Interviewer: A lone phenylalanine is the only aromatic residue at this site on our target, the Impact N-terminal domain-containing protein from Bacteria candidate phyla.

The target sequence is: MEKLTYTTVDTPFQFEIPKIKGSRFITSVFPIDSKDHVPEYLSQIQKQYFGATHHCYAWRAGVRIQEDLFGGWNIVALAEKVNDDGEPSNTAGKPILNVLKGDQIFGILAVVTRYFGGTLLGVGGLIQAYTLAIKSTLTQAPLLQKEITKKLMIHYRYEEVSRVQHLFAKYQAIPYYEEYGDSITQGVEVNYSFFQNLTKDLTSGRIDYEEVL

The starting 68-residue minibinder is: MDELYWILDPEGDLVAFIIGMEDGMVTFTDIADDRAVELPFEEVRRDVRARGYRLIRVYKGANYFAAQ

Computed backbone of the complex, before any changes:
């Protein structure tokens, strides 16, 4: 059973493609957990690239698991937004979002800054230019996989340490909390795909646990 | 991630691109025409060479200007 992950960026990244009909296209991507920092990033881009004609964008924030009718899983964004910033409707933000969705990238703000070069591209040419700008940038960007995990708090006795540590190794559970008193309380984070198997083995071993929401 | 190629004219401007390769076939897009066509990769390579254009594969960390 494979780990459940999603693709994202961990650091801001910028990339400029070669000109298209004299226009420059500079793409900036930023990691986001929510929409809260989007205005700050947009302000930074507007200052960094003053004089640009457009700062078009799309973002996808948050992830959740959506089970399908056949027992499979889909990863979906909690929220998405597009903006064409003065380009014709749906010629910039939507193409950017479509690339993010097609490549299944989450937790990201993508801004494509255009300096107009004097030659018009038409609606179709704009769609392709914004598509290429973000696609090229994502090929260059430091993309990484983040695990989708669940947290458990586990309560066990000192004589159970070896058994519990074996289960953590088996399911690659990562500790995030440890408390040693009359017994042991340990918080672990485990991949969503392994959660039920870990809890089944804990129950079979009569080891107390609770899910941390 | 699909393979991505830039097609540059002799002035260094982007005019087309390729996304994906499966069994020697690629999706070729002329930027100005808003039309994607499936073509054999070797056909695209020959046309690019014949026109004096450049076909550049986009890699993470590649130096696109090292050959000047």
């Amino acid at each position: 059973m494979e780990k459940l992950t999603y693709t994202t960026v961990d650091t801001p990244f910028q990339f400029e493609i070669p000109k298209i009909k004299g226009s420059r296209f500079i793409t900036s991507v930023f990691p986001i957990d929510s929409k809260d920092h989007v205005p700050e990033y947009l302000s930074q881009i507007q200052k960094q690239y003053f004089g640009a004609t457009h700062h078009c964008y799309a973002w996808r924030a948050g992830v959740r698991i959506q089970e399908d009718l056949f027992g499979g899983w889909n990863i979906v964004a909690l929220a998405e937004k597009v903006n064409d910033d003065g380009e014709p409707s749906n010629t910039a933000g939507k193409p950017i979002l479509n690339v993010l969705k097609g490549d299944q990238i989450f937790g990201i703000l993508a801004v494509v800054t255009r300096y107009f070069g004097g030659t018009l591209l038409g609606v179709g040419g704009l769609i392709q230019a914004y598509t290429l700008a973000i696609k090229s940038t994502l090929t260059q960007a430091p993309l990484l996989q983040k695990e989708i995990t669940k947290k458990l708090m586990i309560h066990y006795r000192y004589e159970e340490v070896s058994r519990v540590q074996h289960l953590f190794a088996k399911y690659q559970a990562i500790p995030y909390y440890e408390e040693y008193g009359d017994s042991i309380t340990q918080g672990v984070e485990v991949n969503y795909s392994f959660f039920q198997n870990l809890t089944k083995d804990l129950t079979s071993g009569r080891i107390d646990y609770e899910e941390v929401l | 991630m699909d393979e991505l190629y830039w097609i540059l004219d002799p002035e260094g401007d982007l005019v087309a691109f390729i996304i994906g390769m499966e069994d020697g076939m690629v999706t070729f897009t002329d930027i100005a025409d808003d039309r994607a066509v499936e073509l054999p990769f070797e056909e695209v390579r020959r046309d690019v060479r014949a026109r004096g254009y450049r076909l550049i594969r986009v890699y993470k960390g590649a130096n696109y200007f090292a050959a000047q």

Designer: Every structure and binding outcome here is computed rather than measured.

Interviewer: How does binding fare with phenylalanine in place of Trp6, on the binder's first strand?

Designer: Predicted binding is greatly impaired. Tryptophan lies against target Phe15, Ile17 and Pro18 and hydrogen-bonds to Ser136. Phenylalanine is smaller and lacks the ring NH, which may explain why the variant has no reliable placement. Tryptophan stays.

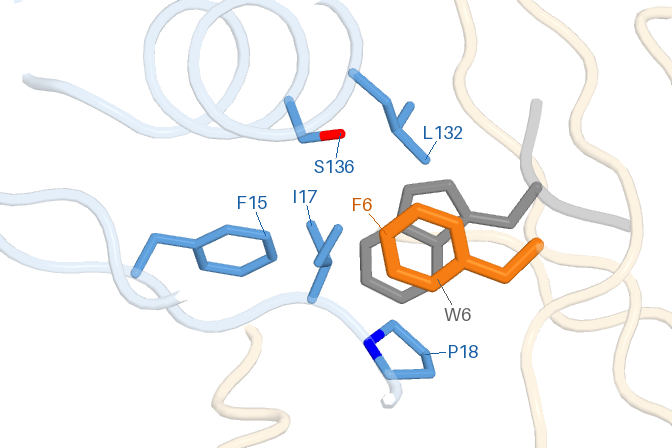
Phenylalanine (orange) in place of binder Trp6 (gray), with target Phe15, Ile17, Pro18 and Ser136 (blue). Only one of the repeated predictions is pictured each time, with dashes for its possible hydrogen bonds; the description keeps to bonds found in a majority of the models.

Interviewer: Is glycine in place of the binder's loop residue Lys60 an improvement?

Designer: No, it is predicted to be roughly equal, so lysine stays. Its contact with target Gln140 goes, as does binder Gly61's backbone hydrogen bond there, apparently at little cost.

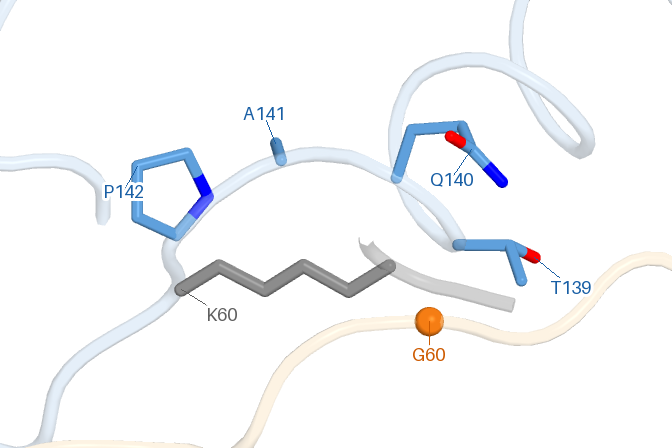
Glycine in place of binder Lys60, with target Thr139 and Gln140.

Interviewer: Does phenylalanine in place of Ile31, in another binder loop, strengthen, weaken or preserve binding?

Designer: It strengthens it, by this estimate. Isoleucine reaches only target Ile20. The larger ring also meets Gln128, Ala129 and Leu132, probably filling the space better, and its backbone hydrogen-bonds to target Lys21. This becomes the working design.

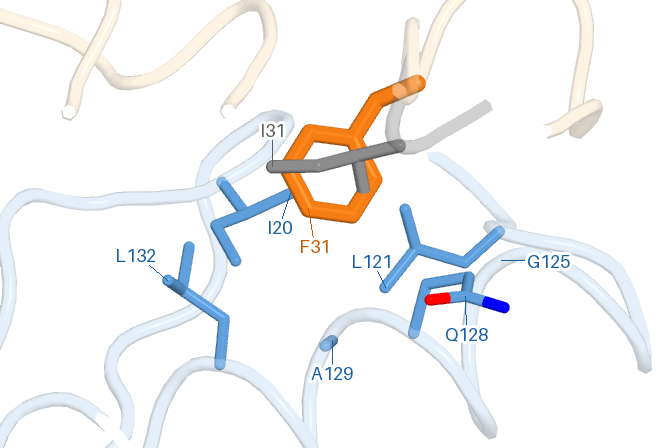
Phenylalanine in place of binder Ile31, with target Ile20, Gln128, Ala129 and Leu132.

Interviewer: What do isoleucine in place of Leu14 and leucine in place of Tyr59, both in binder loops, do to affinity?

Designer: They raise predicted affinity, and both carry forward. Ile14 keeps the old contacts with target Ile17 through Ile20 and Leu132. Leu59's backbone hydrogen-bonds to target Gln140, which tyrosine only grazes. Neither mutation can be credited alone.

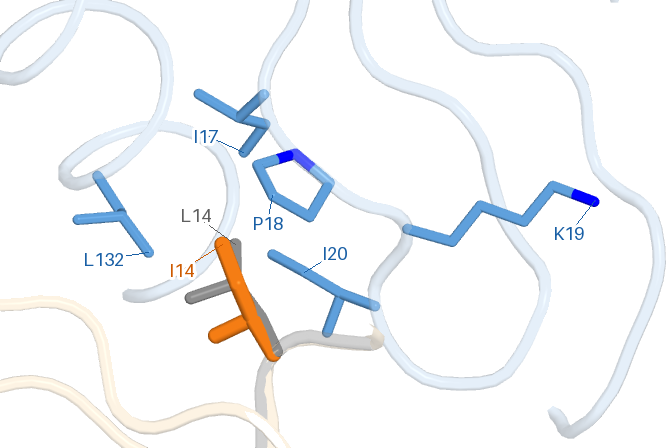
Isoleucine in place of binder Leu14, with target Ile17, Pro18, Lys19, Ile20 and Leu132.

Interviewer: Characterise the outcome of valine in place of Thr29, on the binder's third strand.

Designer: Predicted binding is unchanged. These similarly shaped side chains both rest on target Gln128, suggesting the hydroxyl matters little. Threonine remains.

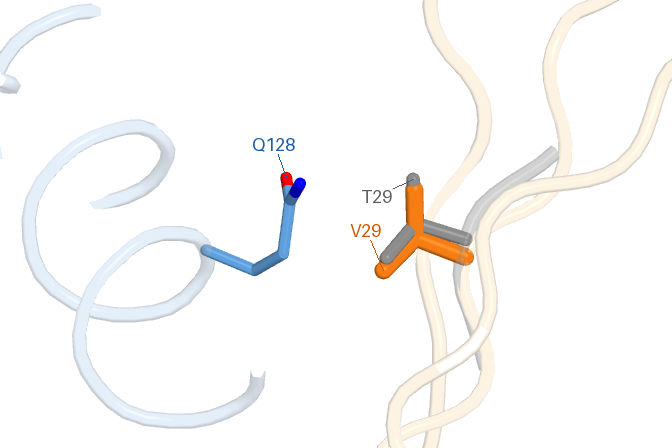
Valine in place of binder Thr29, with target Gln128.

Interviewer: Does proline in place of binder Lys60 improve on the working design?

Designer: No, the prediction is about level, and lysine stays. It now only skims target Thr139 through Leu143, and proline brushes part of that stretch, so little seems at stake.

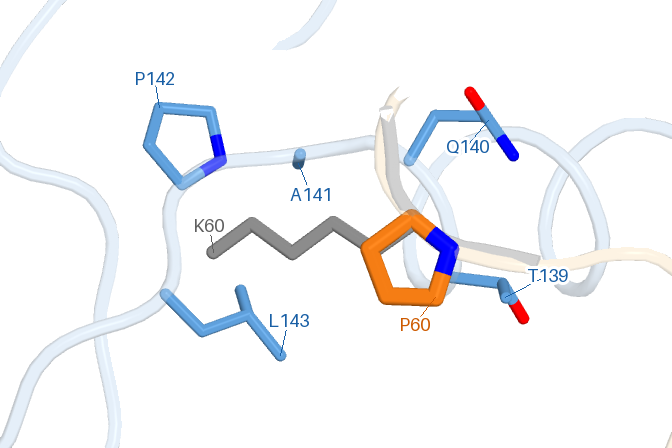
Proline in place of binder Lys60, with target Thr139 through Leu143.

Interviewer: What is your estimate for leucine in place of binder Phe31?

Designer: It weakens predicted binding. Leucine still meets target Ile20 and Gln128 but loses Ala129, Leu132 and the backbone hydrogen bond to Lys21. Being hydrophobic seems insufficient without the ring's reach, so phenylalanine stays.

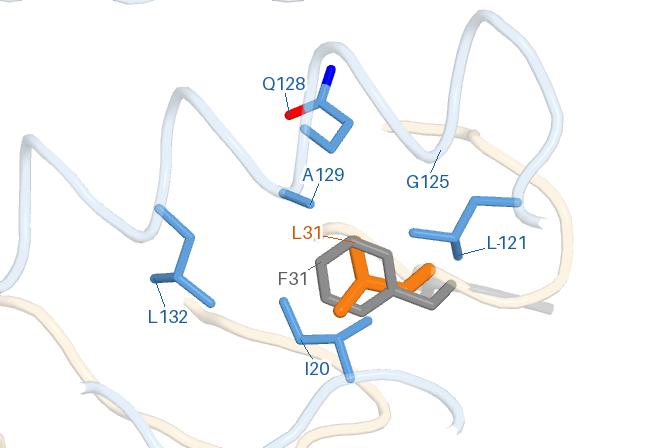
Leucine in place of binder Phe31, with target Ile20, Gln128, Ala129 and Leu132.

Interviewer: What happens to affinity when the binder has glycine in place of Met1, glutamate in place of Phe17 and serine in place of Ala62?

Designer: Predicted affinity falls sharply, and none is kept. Glycine gives up methionine's contacts with target Leu138 and Thr139. On the binder's second strand, Glu17 loses target Gln128 and sets a charge against nonpolar Leu132. Either could be costly, while serine, like alanine, merely grazes target Gln140.

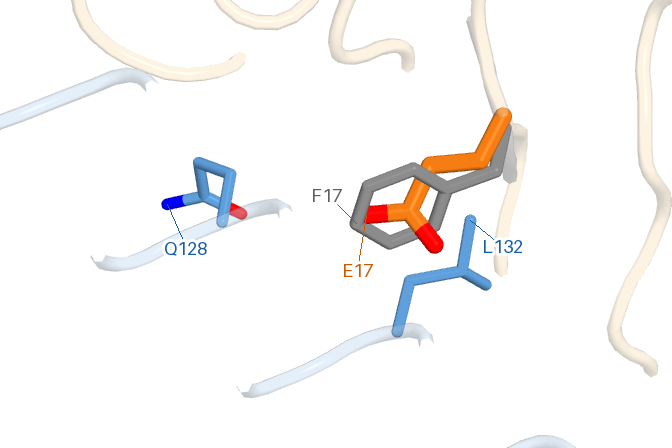
Glutamate in place of binder Phe17, with target Gln128 and Leu132.

Interviewer: How does binding fare with isoleucine in place of Phe65, in the binder's tail?

Designer: It is unchanged in the prediction, so phenylalanine remains. The ring's contacts with target Glu16 and Pro18 disappear, perhaps offset by a new hydrogen bond from binder Ala62's backbone to target Gln140.

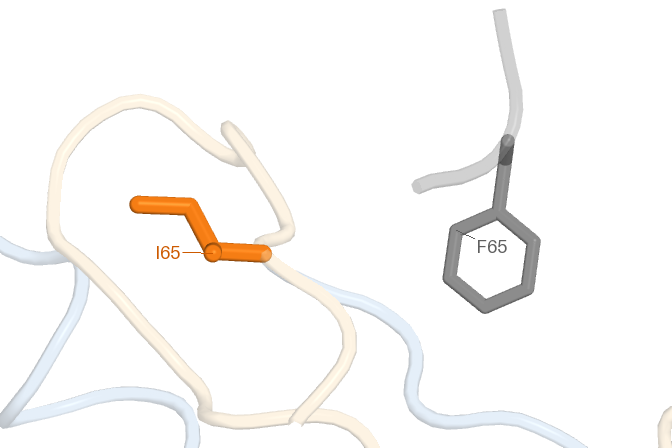
Isoleucine in place of binder Phe65, with the old binder overlaid on the new pose and no target residue near enough to draw.

Interviewer: Is the binder better with threonine in place of Ile19, methionine in place of Phe31 and glutamate in place of Val58?

Designer: No, that is predicted to be a large step backward, and all are dropped. Thr19 loses target Lys135, Glu58 loses target Thr139, and Met31 trades target Gln128, Ala129 and Leu132 for Gly122 and Gly125. The whole binder shifts, and no single mutation can be blamed.

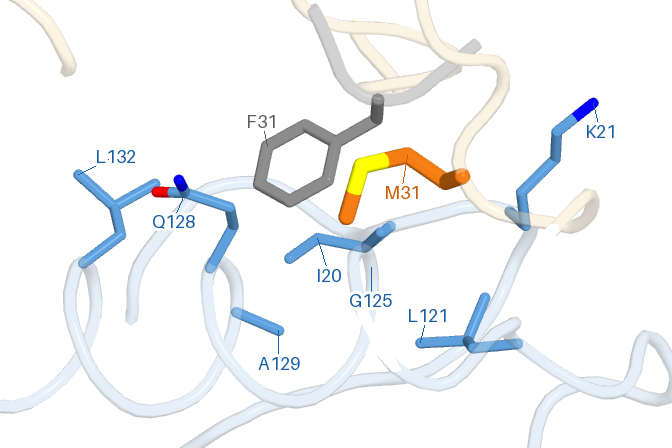
Methionine in place of binder Phe31, with target Ile20, Lys21, Gly125 and Leu132.

Interviewer: What do you estimate for a binder with phenylalanine in place of Leu8, glutamate in place of Ile14 and glutamine in place of Leu59?

Designer: Binding weakens greatly, by this estimate, so the working design stands. Phe8 still touches target Pro18, and Gln59 keeps the backbone bond to target Gln140. Glu14 loses target Ile17 and Pro18 and brings a charge beside Ile20 and Leu132. That is the likeliest cause, though this round doesn't isolate it.

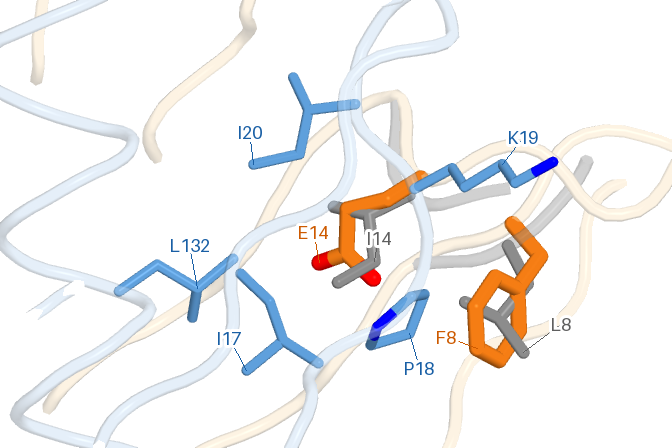
Glutamate in place of binder Ile14 and phenylalanine in place of Leu8, with target Ile17, Pro18, Ile20 and Leu132.

Interviewer: What do glutamate in place of Ile19, threonine in place of Ala36 and leucine in place of Val58 do to the binder's affinity?

Designer: They raise predicted affinity, and all join the working design. Where isoleucine simply leans on target Lys135, Glu19 forms a salt bridge from the second strand. The loop residue Leu58 moves from target Thr139 to Ser136, and Thr36 just reaches target Gln128. Pairing opposite charges plausibly helps, but the gain belongs to the set.

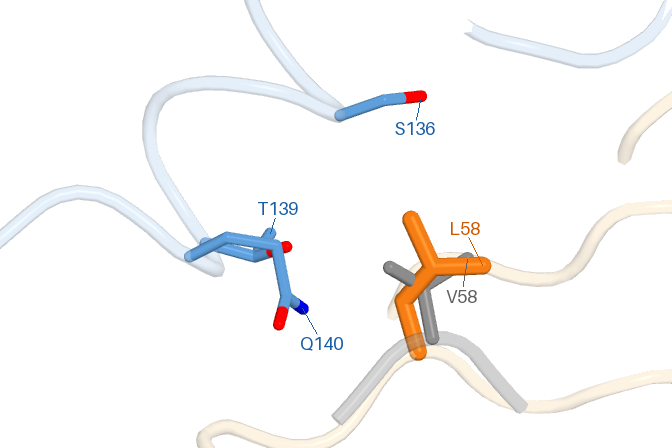
Leucine in place of binder Val58, with target Ser136, Thr139 and Gln140.

Interviewer: Characterise a binder with tyrosine in place of Phe31, aspartate in place of Leu59 and leucine in place of Phe65.

Designer: Predicted binding is impaired, so none stays. Tyrosine keeps the ring's packing but hydrogen-bonds to target Gln128's backbone, while the bond to Lys21 goes. Asp59 retains the backbone bond to target Gln140, and Leu65 lets go of target Phe15 through Pro18. Which change hurts is unresolved.

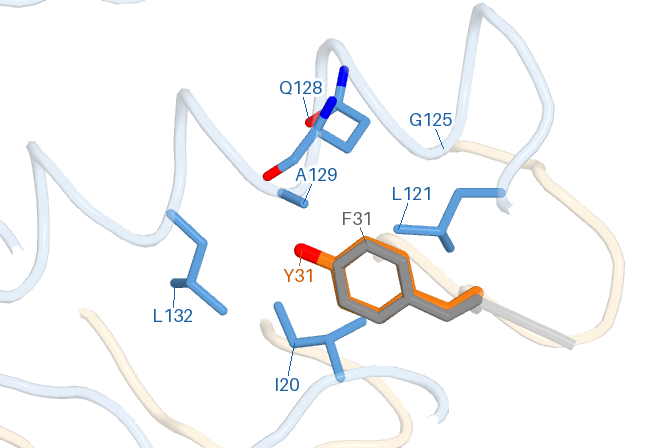
Tyrosine in place of binder Phe31, with target Ile20, Gln128, Ala129 and Leu132.

Interviewer: Are glutamate in place of Ala32, proline in place of Lys60 and asparagine in place of Ala62, all in binder loops, an improvement?

Designer: No, they are predicted to be roughly equal and aren't adopted. Binder positions 32 and 62 have little contact either way. Hydrogen bonds to target Ala141 and Lys21 vanish, so the contacts don't explain the tie.

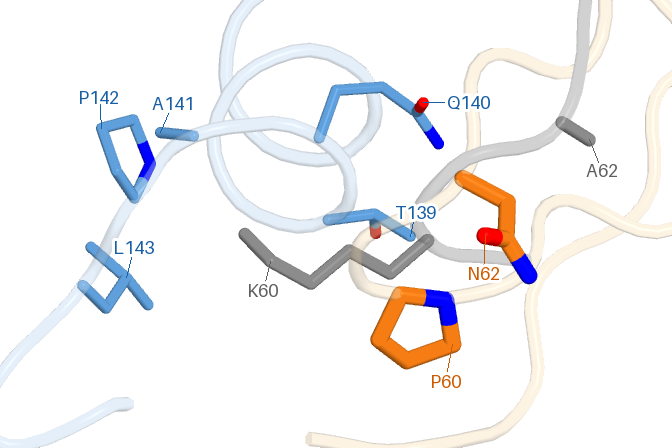
Proline in place of binder Lys60 and asparagine in place of Ala62, with target Thr139 through Leu143.

Interviewer: Do proline in place of binder Glu3 and arginine in place of binder Asn63 strengthen, weaken or preserve binding?

Designer: They preserve it, by this estimate, probably because neither loop position steadily touches the target before or after. The working design stands.

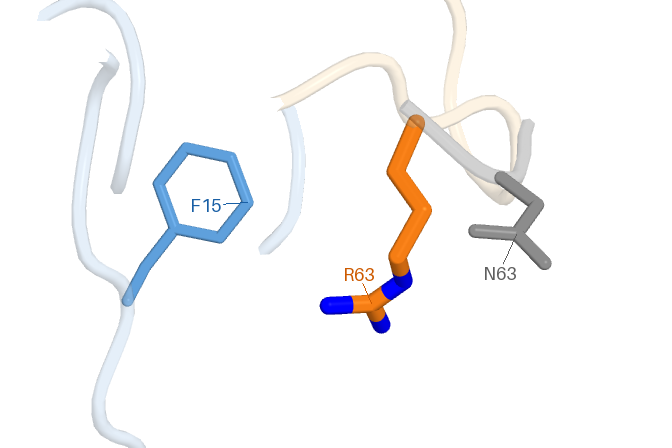
Arginine in place of binder Asn63, with target Phe15.

Interviewer: Which design comes out best overall?

Designer: The one carrying Ile14, Glu19, Phe31, Thr36, Leu58 and Leu59. It is predicted to bind far better than the start, with a confidently modelled interface.

Its sequence is: MDELYWILDPEGDIVAFIEGMEDGMVTFTDFADDRTVELPFEEVRRDVRARGYRLIRLLKGANYFAAQ

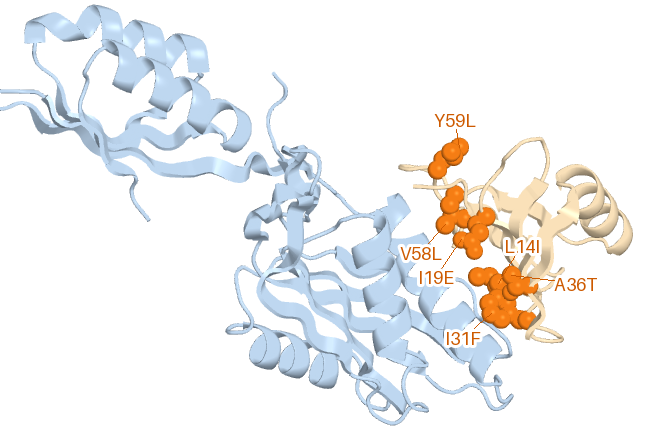
The final complex, with the target pale blue, the binder pale orange and side chains that differ from the start as orange spheres.

Interviewer: What does this target want from a binder?

Designer: The predictions favor nonpolar cover over target Ile17, Pro18, Ile20 and Leu132. The clearest evidence is for the binder's Trp6, a large ring that also hydrogen-bonds, and Phe31, which outreaches isoleucine and leucine. Combined mutations suggest hydrophobic side chains at binder positions 14, 17, 58 and perhaps 1, plus an acid at 19 facing target Lys135. Binder positions 3, 29, 60 and 63 tolerate the changes tried. The predictions disfavor shrinking the rings at 6 and 31 and, less certainly, placing charges against the nonpolar patch.